Researcher: The target is the protein component of bacterial ribonuclease P, and its site poses a mixed problem. A strand rich in positive charge lies beside a greasy patch, so a binder has to answer both at once. The starting binder is a nanobody, and each chain is numbered sequentially from its first residue, not by an antibody scheme.
Target: MNLSKKHNLKTINRKDEIKKILESGKRIYTKYGPIFLYSSNEDKIKKTAILIKKSIGSAVKRNYIKRIFRNLIVNFIINSKSYNRVIFIYNHKNKTGFKELYEELKILNNF
Starting binder: DVQLQASGGGSVQAGGSLRLSCVASQNIFSNSLSGWYRQVPGSQRERVALIVDQLTSYAGSVEGRFTISRDNAKNSIYLQMNNLKPEDSAVYYCRANYRGEYWGQGTQVTVSS

Structure prediction before any mutation:
């Protein structure tokens, strides 16, 4: 799938909705943290969120991680018939520098 | 510990088809980001296809030709490879995450022109 034109899906940003999804959603294990899948009955709008603790690194590093993983999650949810909400929590402990983390994430991101 | 066993590789002429299988020792695929990767000697292992629940994603070079699927009752994921090309020749590895990262041992696919 070629994402040369990025999809701009709406973000899950209400704390109540995030909490509900984390409590009731289906958890999927990944190397970089869990993904939560959820079907909201209120609409068919596809929304995503990526949660990264500030302790992971600088704002520049966190925003870069968000951009890469958002693209991955968008690739999965855009064609889903079962889910319209996806939350990814990035909690991967990485003792290497930013460049090596980028190379790891690049392997997961086929644009 | 989870064990993944990949199988189904072989030799085929260009235009042919193969179906790869990956069997897990435990029921993990319904809760795992999993998929298929391939590696040609001297190159980095590259992503071919991923599956998360009912969601799939493919490398651009295989989209429309390869199909990933999952059968939770058989603890398996599959890769149906159609219209194979010589550049698809590689060792194919399955991968899953479930409280750890697990890889199959690989299965060789060879496509002759």

Modeller: Everything I say here, structures and outcomes alike, is computed by a structure prediction model, not measured. In the starting model, the binder's N31 and L33 pair through their backbones with the target's Y29. Its D53 forms a salt bridge with the target's K26, while V52 and L55 pack on the target's F76.

Researcher: What is the expected affinity change for the A59E + R99Y variant? The binder's A59 has no steady contact, and its R99 packs on the target's Y29.

Modeller: A decrease is predicted, so the start remains the running best. The model finds no trustworthy placement for either new side chain. An aromatic residue near Y29 sounds reasonable, so the contacts don't explain the loss or say which change is to blame.

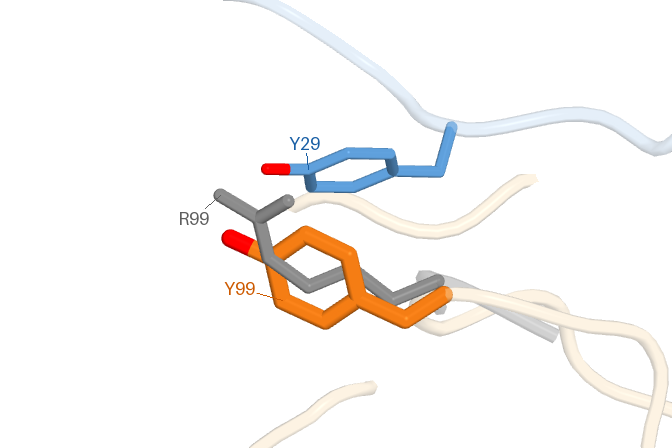
R99Y near the target's Y29, with the old side chain in gray, the new one in orange and the target in blue, laid onto the earlier design's pose. Throughout, dashed lines are the polar contacts of just the one model drawn; the text goes by what most predictions agree on, which may be fewer bonds.

Researcher: Can I order S30L without worrying about losing predicted binding? The binder's S30 makes a backbone hydrogen bond to the target's K26.

Modeller: Yes, binding is expected to hold steady, though with no gain the running best stays put. The pose shifts, and L30 packs on K26 in place of the hydrogen bond. One modest contact probably stands in for another.

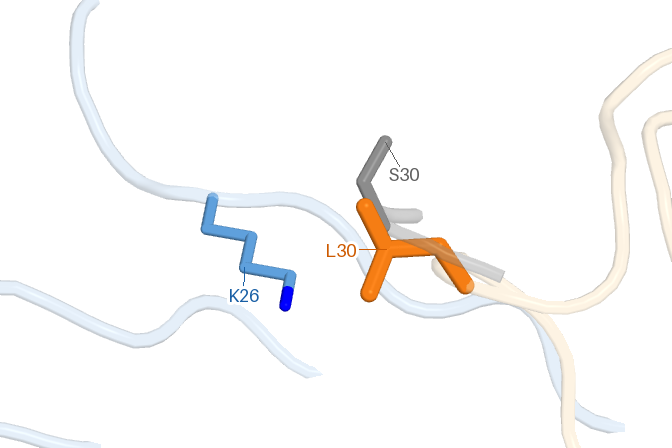
S30L beside the target's K26.

Researcher: I'd welcome your opinion on whether D53E + N97L + R99F pushes the predicted affinity up or down. On the binder, D53 has its salt bridge to the target's K26, a hydrogen bond to Y83, and packing on L37 and Y83. N97 packs on T30 and K31, and R99 on Y29.

Modeller: Down, and by a large margin in the prediction. The running best is unchanged. None of the three new side chains is placed with confidence. Glutamate keeps the charge of D53 but is longer, which may disturb a well-used spot, though three changes together can't be separated.

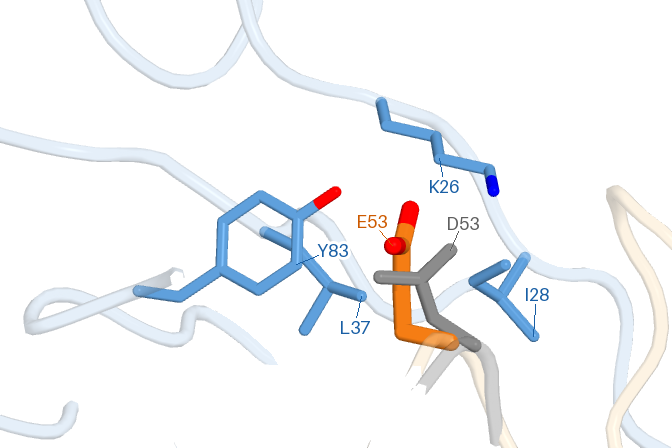
D53E among the target's K26, I28, L37 and Y83, laid onto the earlier design's pose.

Researcher: What is the expected affinity change for the N97H + Y98E variant? The binder's N97 packs on the target's T30 and K31, and its Y98 on Y29.

Modeller: A decrease, by prediction, and the start is still the running best. H97 keeps only T30, and E98 makes just slight contact with Y29, T30 and K31. The binder's E101 gains a salt bridge with K31, but S30 and N31 lose their hydrogen bonds to K26 and the backbone of R27. An acid near K31 looks suitable on charge, so charge alone evidently doesn't decide the matter, and the pair hides which change hurts.

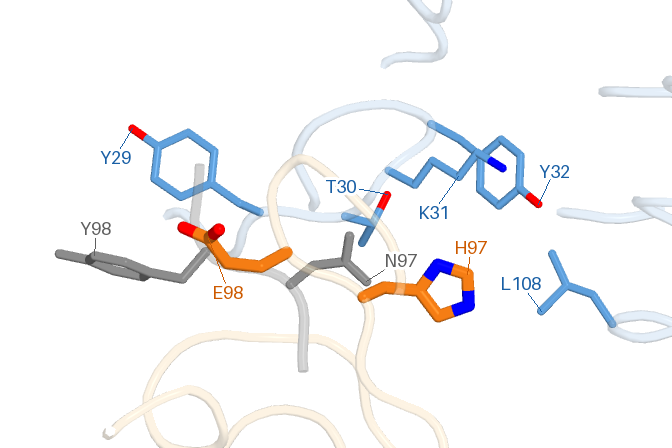
N97H and Y98E near the target's Y29, T30, K31, Y32 and L108.

Researcher: Can I order S30D + N97F without worrying about losing predicted binding? These are the same two starting residues: S30 on the target's K26, N97 on T30 and K31.

Modeller: Yes, binding is predicted to improve, and this variant becomes the running best. D30 keeps the backbone hydrogen bond to K26 and adds a salt bridge, as an acid facing a lysine plausibly would. F97 packs on Y29, T30 and K31. The pose also shifts, costing V52 its packing on I28, and the two changes can't be credited separately.

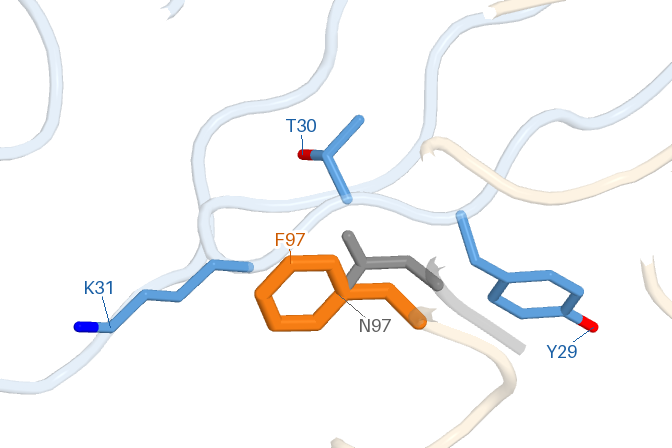
N97F against the target's Y29, T30 and K31.

Researcher: I'd welcome your opinion on whether Y98T pushes the predicted affinity up or down. In the running best, the binder's Y98 packs on the target's Y29.

Modeller: Down, with a large predicted loss, so the running best stands. The pose shifts. T98 pairs through its backbone with K31, and E101 gains a salt bridge there, but D30 loses its backbone hydrogen bond to K26 and N31 loses its bond to the backbone of R27. Threonine is much smaller than tyrosine and may offer too little here, though the mixed contacts don't account for so large a drop.

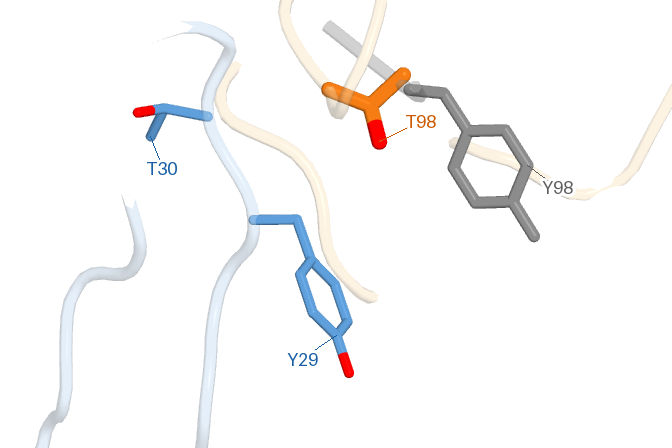
Y98T near the target's Y29 and T30, with the old binder laid onto the new pose.

Researcher: What is the expected affinity change for the S32F + L55I + S57Y variant? On the binder, S32 only grazes the target's I28 and Y29, L55 packs on F76, and S57 hydrogen-bonds to the backbone of N110 and packs on F111.

Modeller: A decrease, and a large one by prediction. The running best is kept. No new side chain has a reliable position. Two of the changes swap a small serine for a bulky ring, so crowding is a fair guess, but nothing here isolates it.

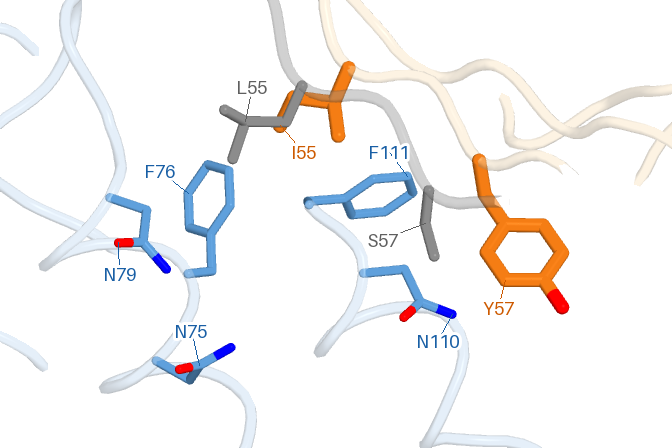
L55I and S57Y near the target's N75, F76, N79, N110 and F111.

Researcher: Can I order V52A + Q54E + F97D without worrying about losing predicted binding? The binder's V52 packs on the target's F76 and F111, Q54 has no steady contact, and F97 packs on Y29, T30 and K31.

Modeller: Yes, binding is expected to improve, and this is the new running best. A52 still packs on F76. E54 hydrogen-bonds to S80 and packs on S82, and D97 packs on T30 and K31 while bonding to the backbone of K31. The pose shifts, and the binder's L33 and L50 now reach F76. Two added acids plausibly suit so basic a target, but the three changes share the credit.

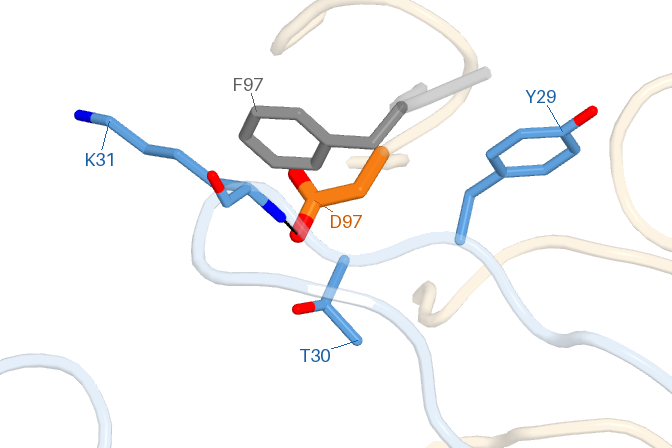
F97D near the target's Y29, T30 and K31.

Researcher: I'd welcome your opinion on whether L33Y + L55S pushes the predicted affinity up or down. The binder's L33 pairs with the target's Y29 and packs on T30 and F76. Its L55 packs on L37, F76, S80 and Y83.

Modeller: Down, heavily, in the prediction, so the running best doesn't move. Neither replacement is placed reliably. Serine is small and polar where leucine filled a greasy contact, which probably hurts, but the L33 change may matter as much.

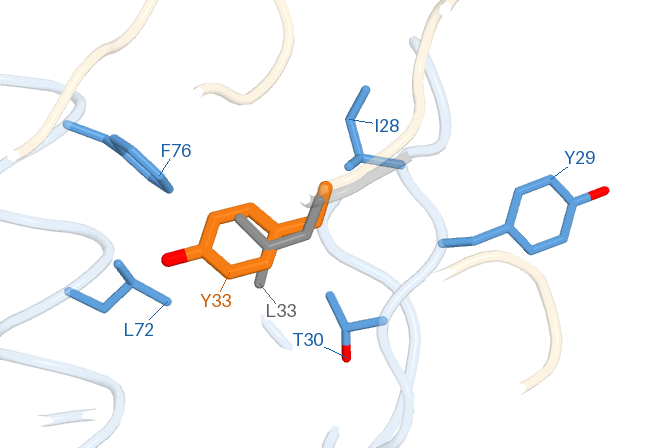
L33Y among the target's I28, Y29, T30, L72 and F76, laid onto the earlier design's pose.

Researcher: What is the expected affinity change for the L33G variant, with the same leucine contacts at stake?

Modeller: A decrease is predicted, and the running best holds. G33 still pairs through its backbone with Y29, but the packing on T30 and F76 is gone. The binder's L50 and A52 lose F76 too. With only this change made, the likely reason is the missing greasy side chain.

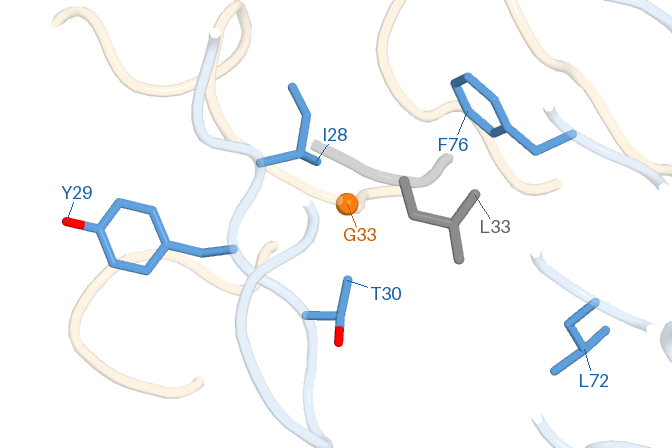
L33G near the target's I28, Y29, T30, L72 and F76.

Researcher: Can I order S57G + D97E without worrying about losing predicted binding? The binder's S57 hydrogen-bonds to the target's N75 and packs on F76. Its D97 packs on T30 and K31 and bonds to the backbone of K31.

Modeller: Yes, binding is predicted to hold steady, but the running best isn't replaced. The pose shifts. G57 has only faint contact with I107, L108 and F111, while E97 packs on Y29, T30 and K31 without the hydrogen bond. L33 and L50 also come off F76, so the contacts don't explain why nothing is lost overall.

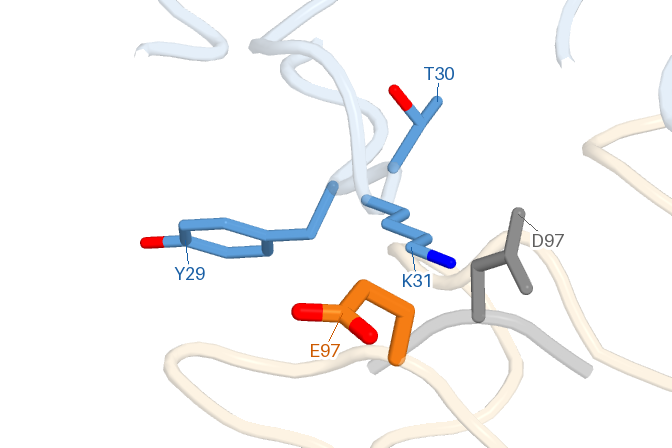
D97E near the target's Y29, T30 and K31.

Researcher: I'd welcome your opinion on whether Y98R pushes the predicted affinity up or down. The binder's Y98 packs on the target's Y29.

Modeller: Up, according to the prediction, and Y98R joins the running best. R98 itself makes only light contact with Y29 and T30. Elsewhere, the binder's Q44 packs on I107 and R47 bonds to the backbone of N110, while D30 loses its salt bridge to K26 and N31 its bond to the backbone of R27. The gain belongs to this single change, but the contacts don't make its cause clear.

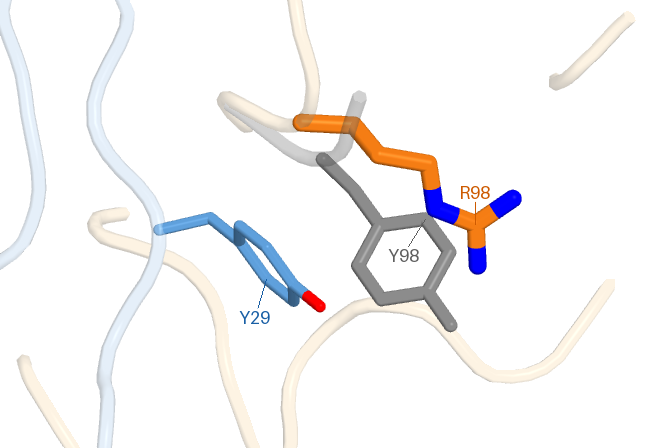
Y98R beside the target's Y29.

Researcher: What is the expected affinity change for the A59T variant? The binder's A59 still has no steady contact.

Modeller: None to speak of in the prediction, so the running best stays as it is. T59 just grazes the target's N110. A small change at the margin of the interface probably has little to act on.

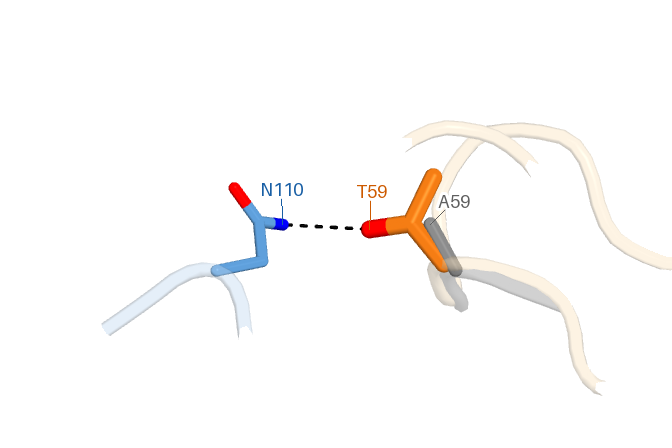
A59T near the target's N110.

Researcher: Can I order A52G + E54K without worrying about losing predicted binding? The binder's A52 packs on the target's I28 and F76. Its E54 bonds to both the side chain and backbone of S82 and packs on S82 and Y83.

Modeller: No, binding is predicted to drop sharply, and the running best is retained. Neither new residue has a dependable position. Lysine puts a positive charge against a lysine-rich target, a likely problem, though losing the alanine's methyl group could contribute.

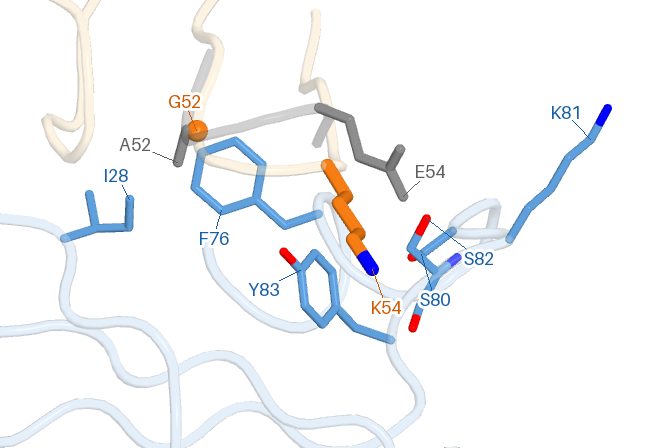
E54K and A52G near the target's I28, F76, S80, K81, S82 and Y83, laid onto the earlier design's pose.

Researcher: I'd welcome your opinion on whether S57Q pushes the predicted affinity up or down. In the running best, the binder's S57 packs on the target's F76.

Modeller: Up, by prediction, and S57Q is carried forward in a new running best. Q57 bonds to the backbone of L72 and packs on N75 and F76. Glutamine's longer polar side chain likely gives it more to hold, enough to outweigh the loss of D30's backbone bond to K26 and R47's bond to the backbone of N110.

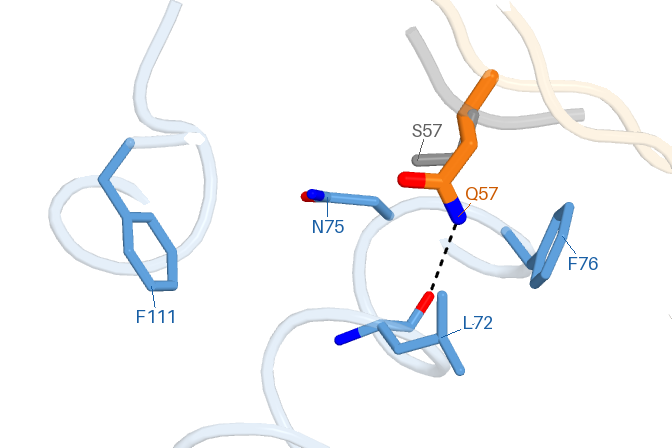
S57Q near the target's L72, N75, F76 and F111.

Researcher: What is the expected affinity change for the A52F variant? The binder's A52 packs on the target's I28 and F76.

Modeller: A decrease, and a large one in the prediction, so the running best is unchanged. F52 touches more of the target, packing on I28, I35, L37 and F76, yet L55 loses Y83. The likely reason is size: a bulky ring where a small residue sat.

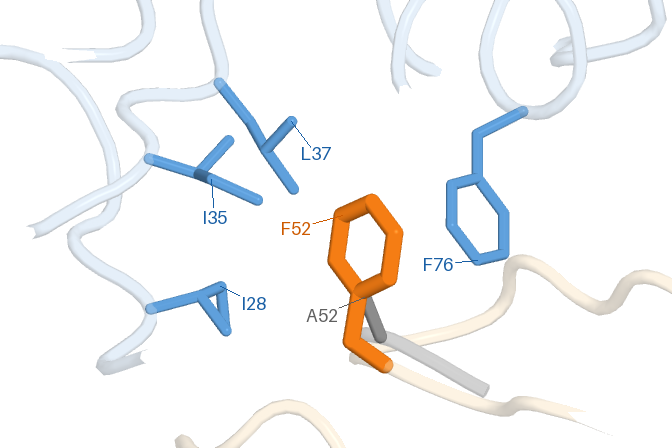
A52F near the target's I28, I35, L37 and F76.

Researcher: Which design comes out best overall, then?

Modeller: The one carrying S30D, V52A, Q54E, S57Q, N97D and Y98R, predicted to be far better than the start.
Final binder: DVQLQASGGGSVQAGGSLRLSCVASQNIFDNSLSGWYRQVPGSQRERVALIADELTQYAGSVEGRFTISRDNAKNSIYLQMNNLKPEDSAVYYCRADRRGEYWGQGTQVTVSS

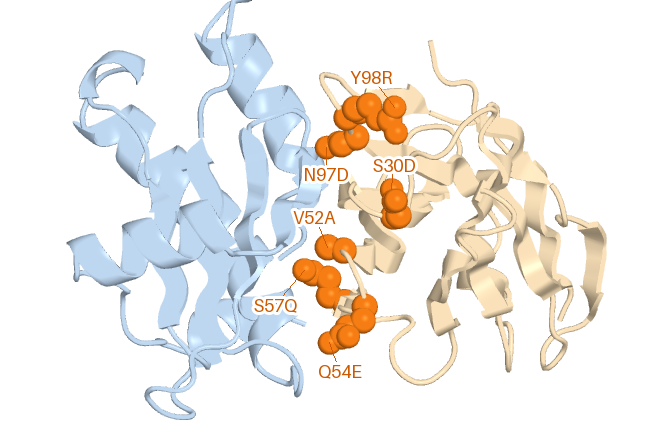
The whole final complex, with the target in pale blue, the binder in pale orange and the side chains that differ from the start as orange spheres.

Researcher: What does this target want from a binder?

Modeller: The predictions favor a greasy core with acids around it. On the binder, keep leucine at 33, where the backbone pairs with the target's Y29 and the side chain covers T30 and F76. Losing that side chain alone is costly. Keep leucine at 55 as well, though it was only changed alongside other residues. Position 52 wants something small: alanine sits well on I28 and F76, and phenylalanine alone does serious harm.

Around that core, aspartate at 53 holds K26 and Y83, and the acids at 54 and 97 meet S82 and K31. The evidence for these three comes from combined changes, so it is weaker. Avoid lysine at 54. Position 57 favors glutamine, which reaches L72, N75 and F76. Position 98 favors arginine over tyrosine, for reasons the contacts leave open, and threonine there is a poor choice. Positions 30 and 59 tolerate at least some changes: S30L and A59T were each neutral alone. Finally, don't judge by contact alone, since A52F gains contacts and is still predicted to bind far worse. Whether any of these designs really binds remains unknown.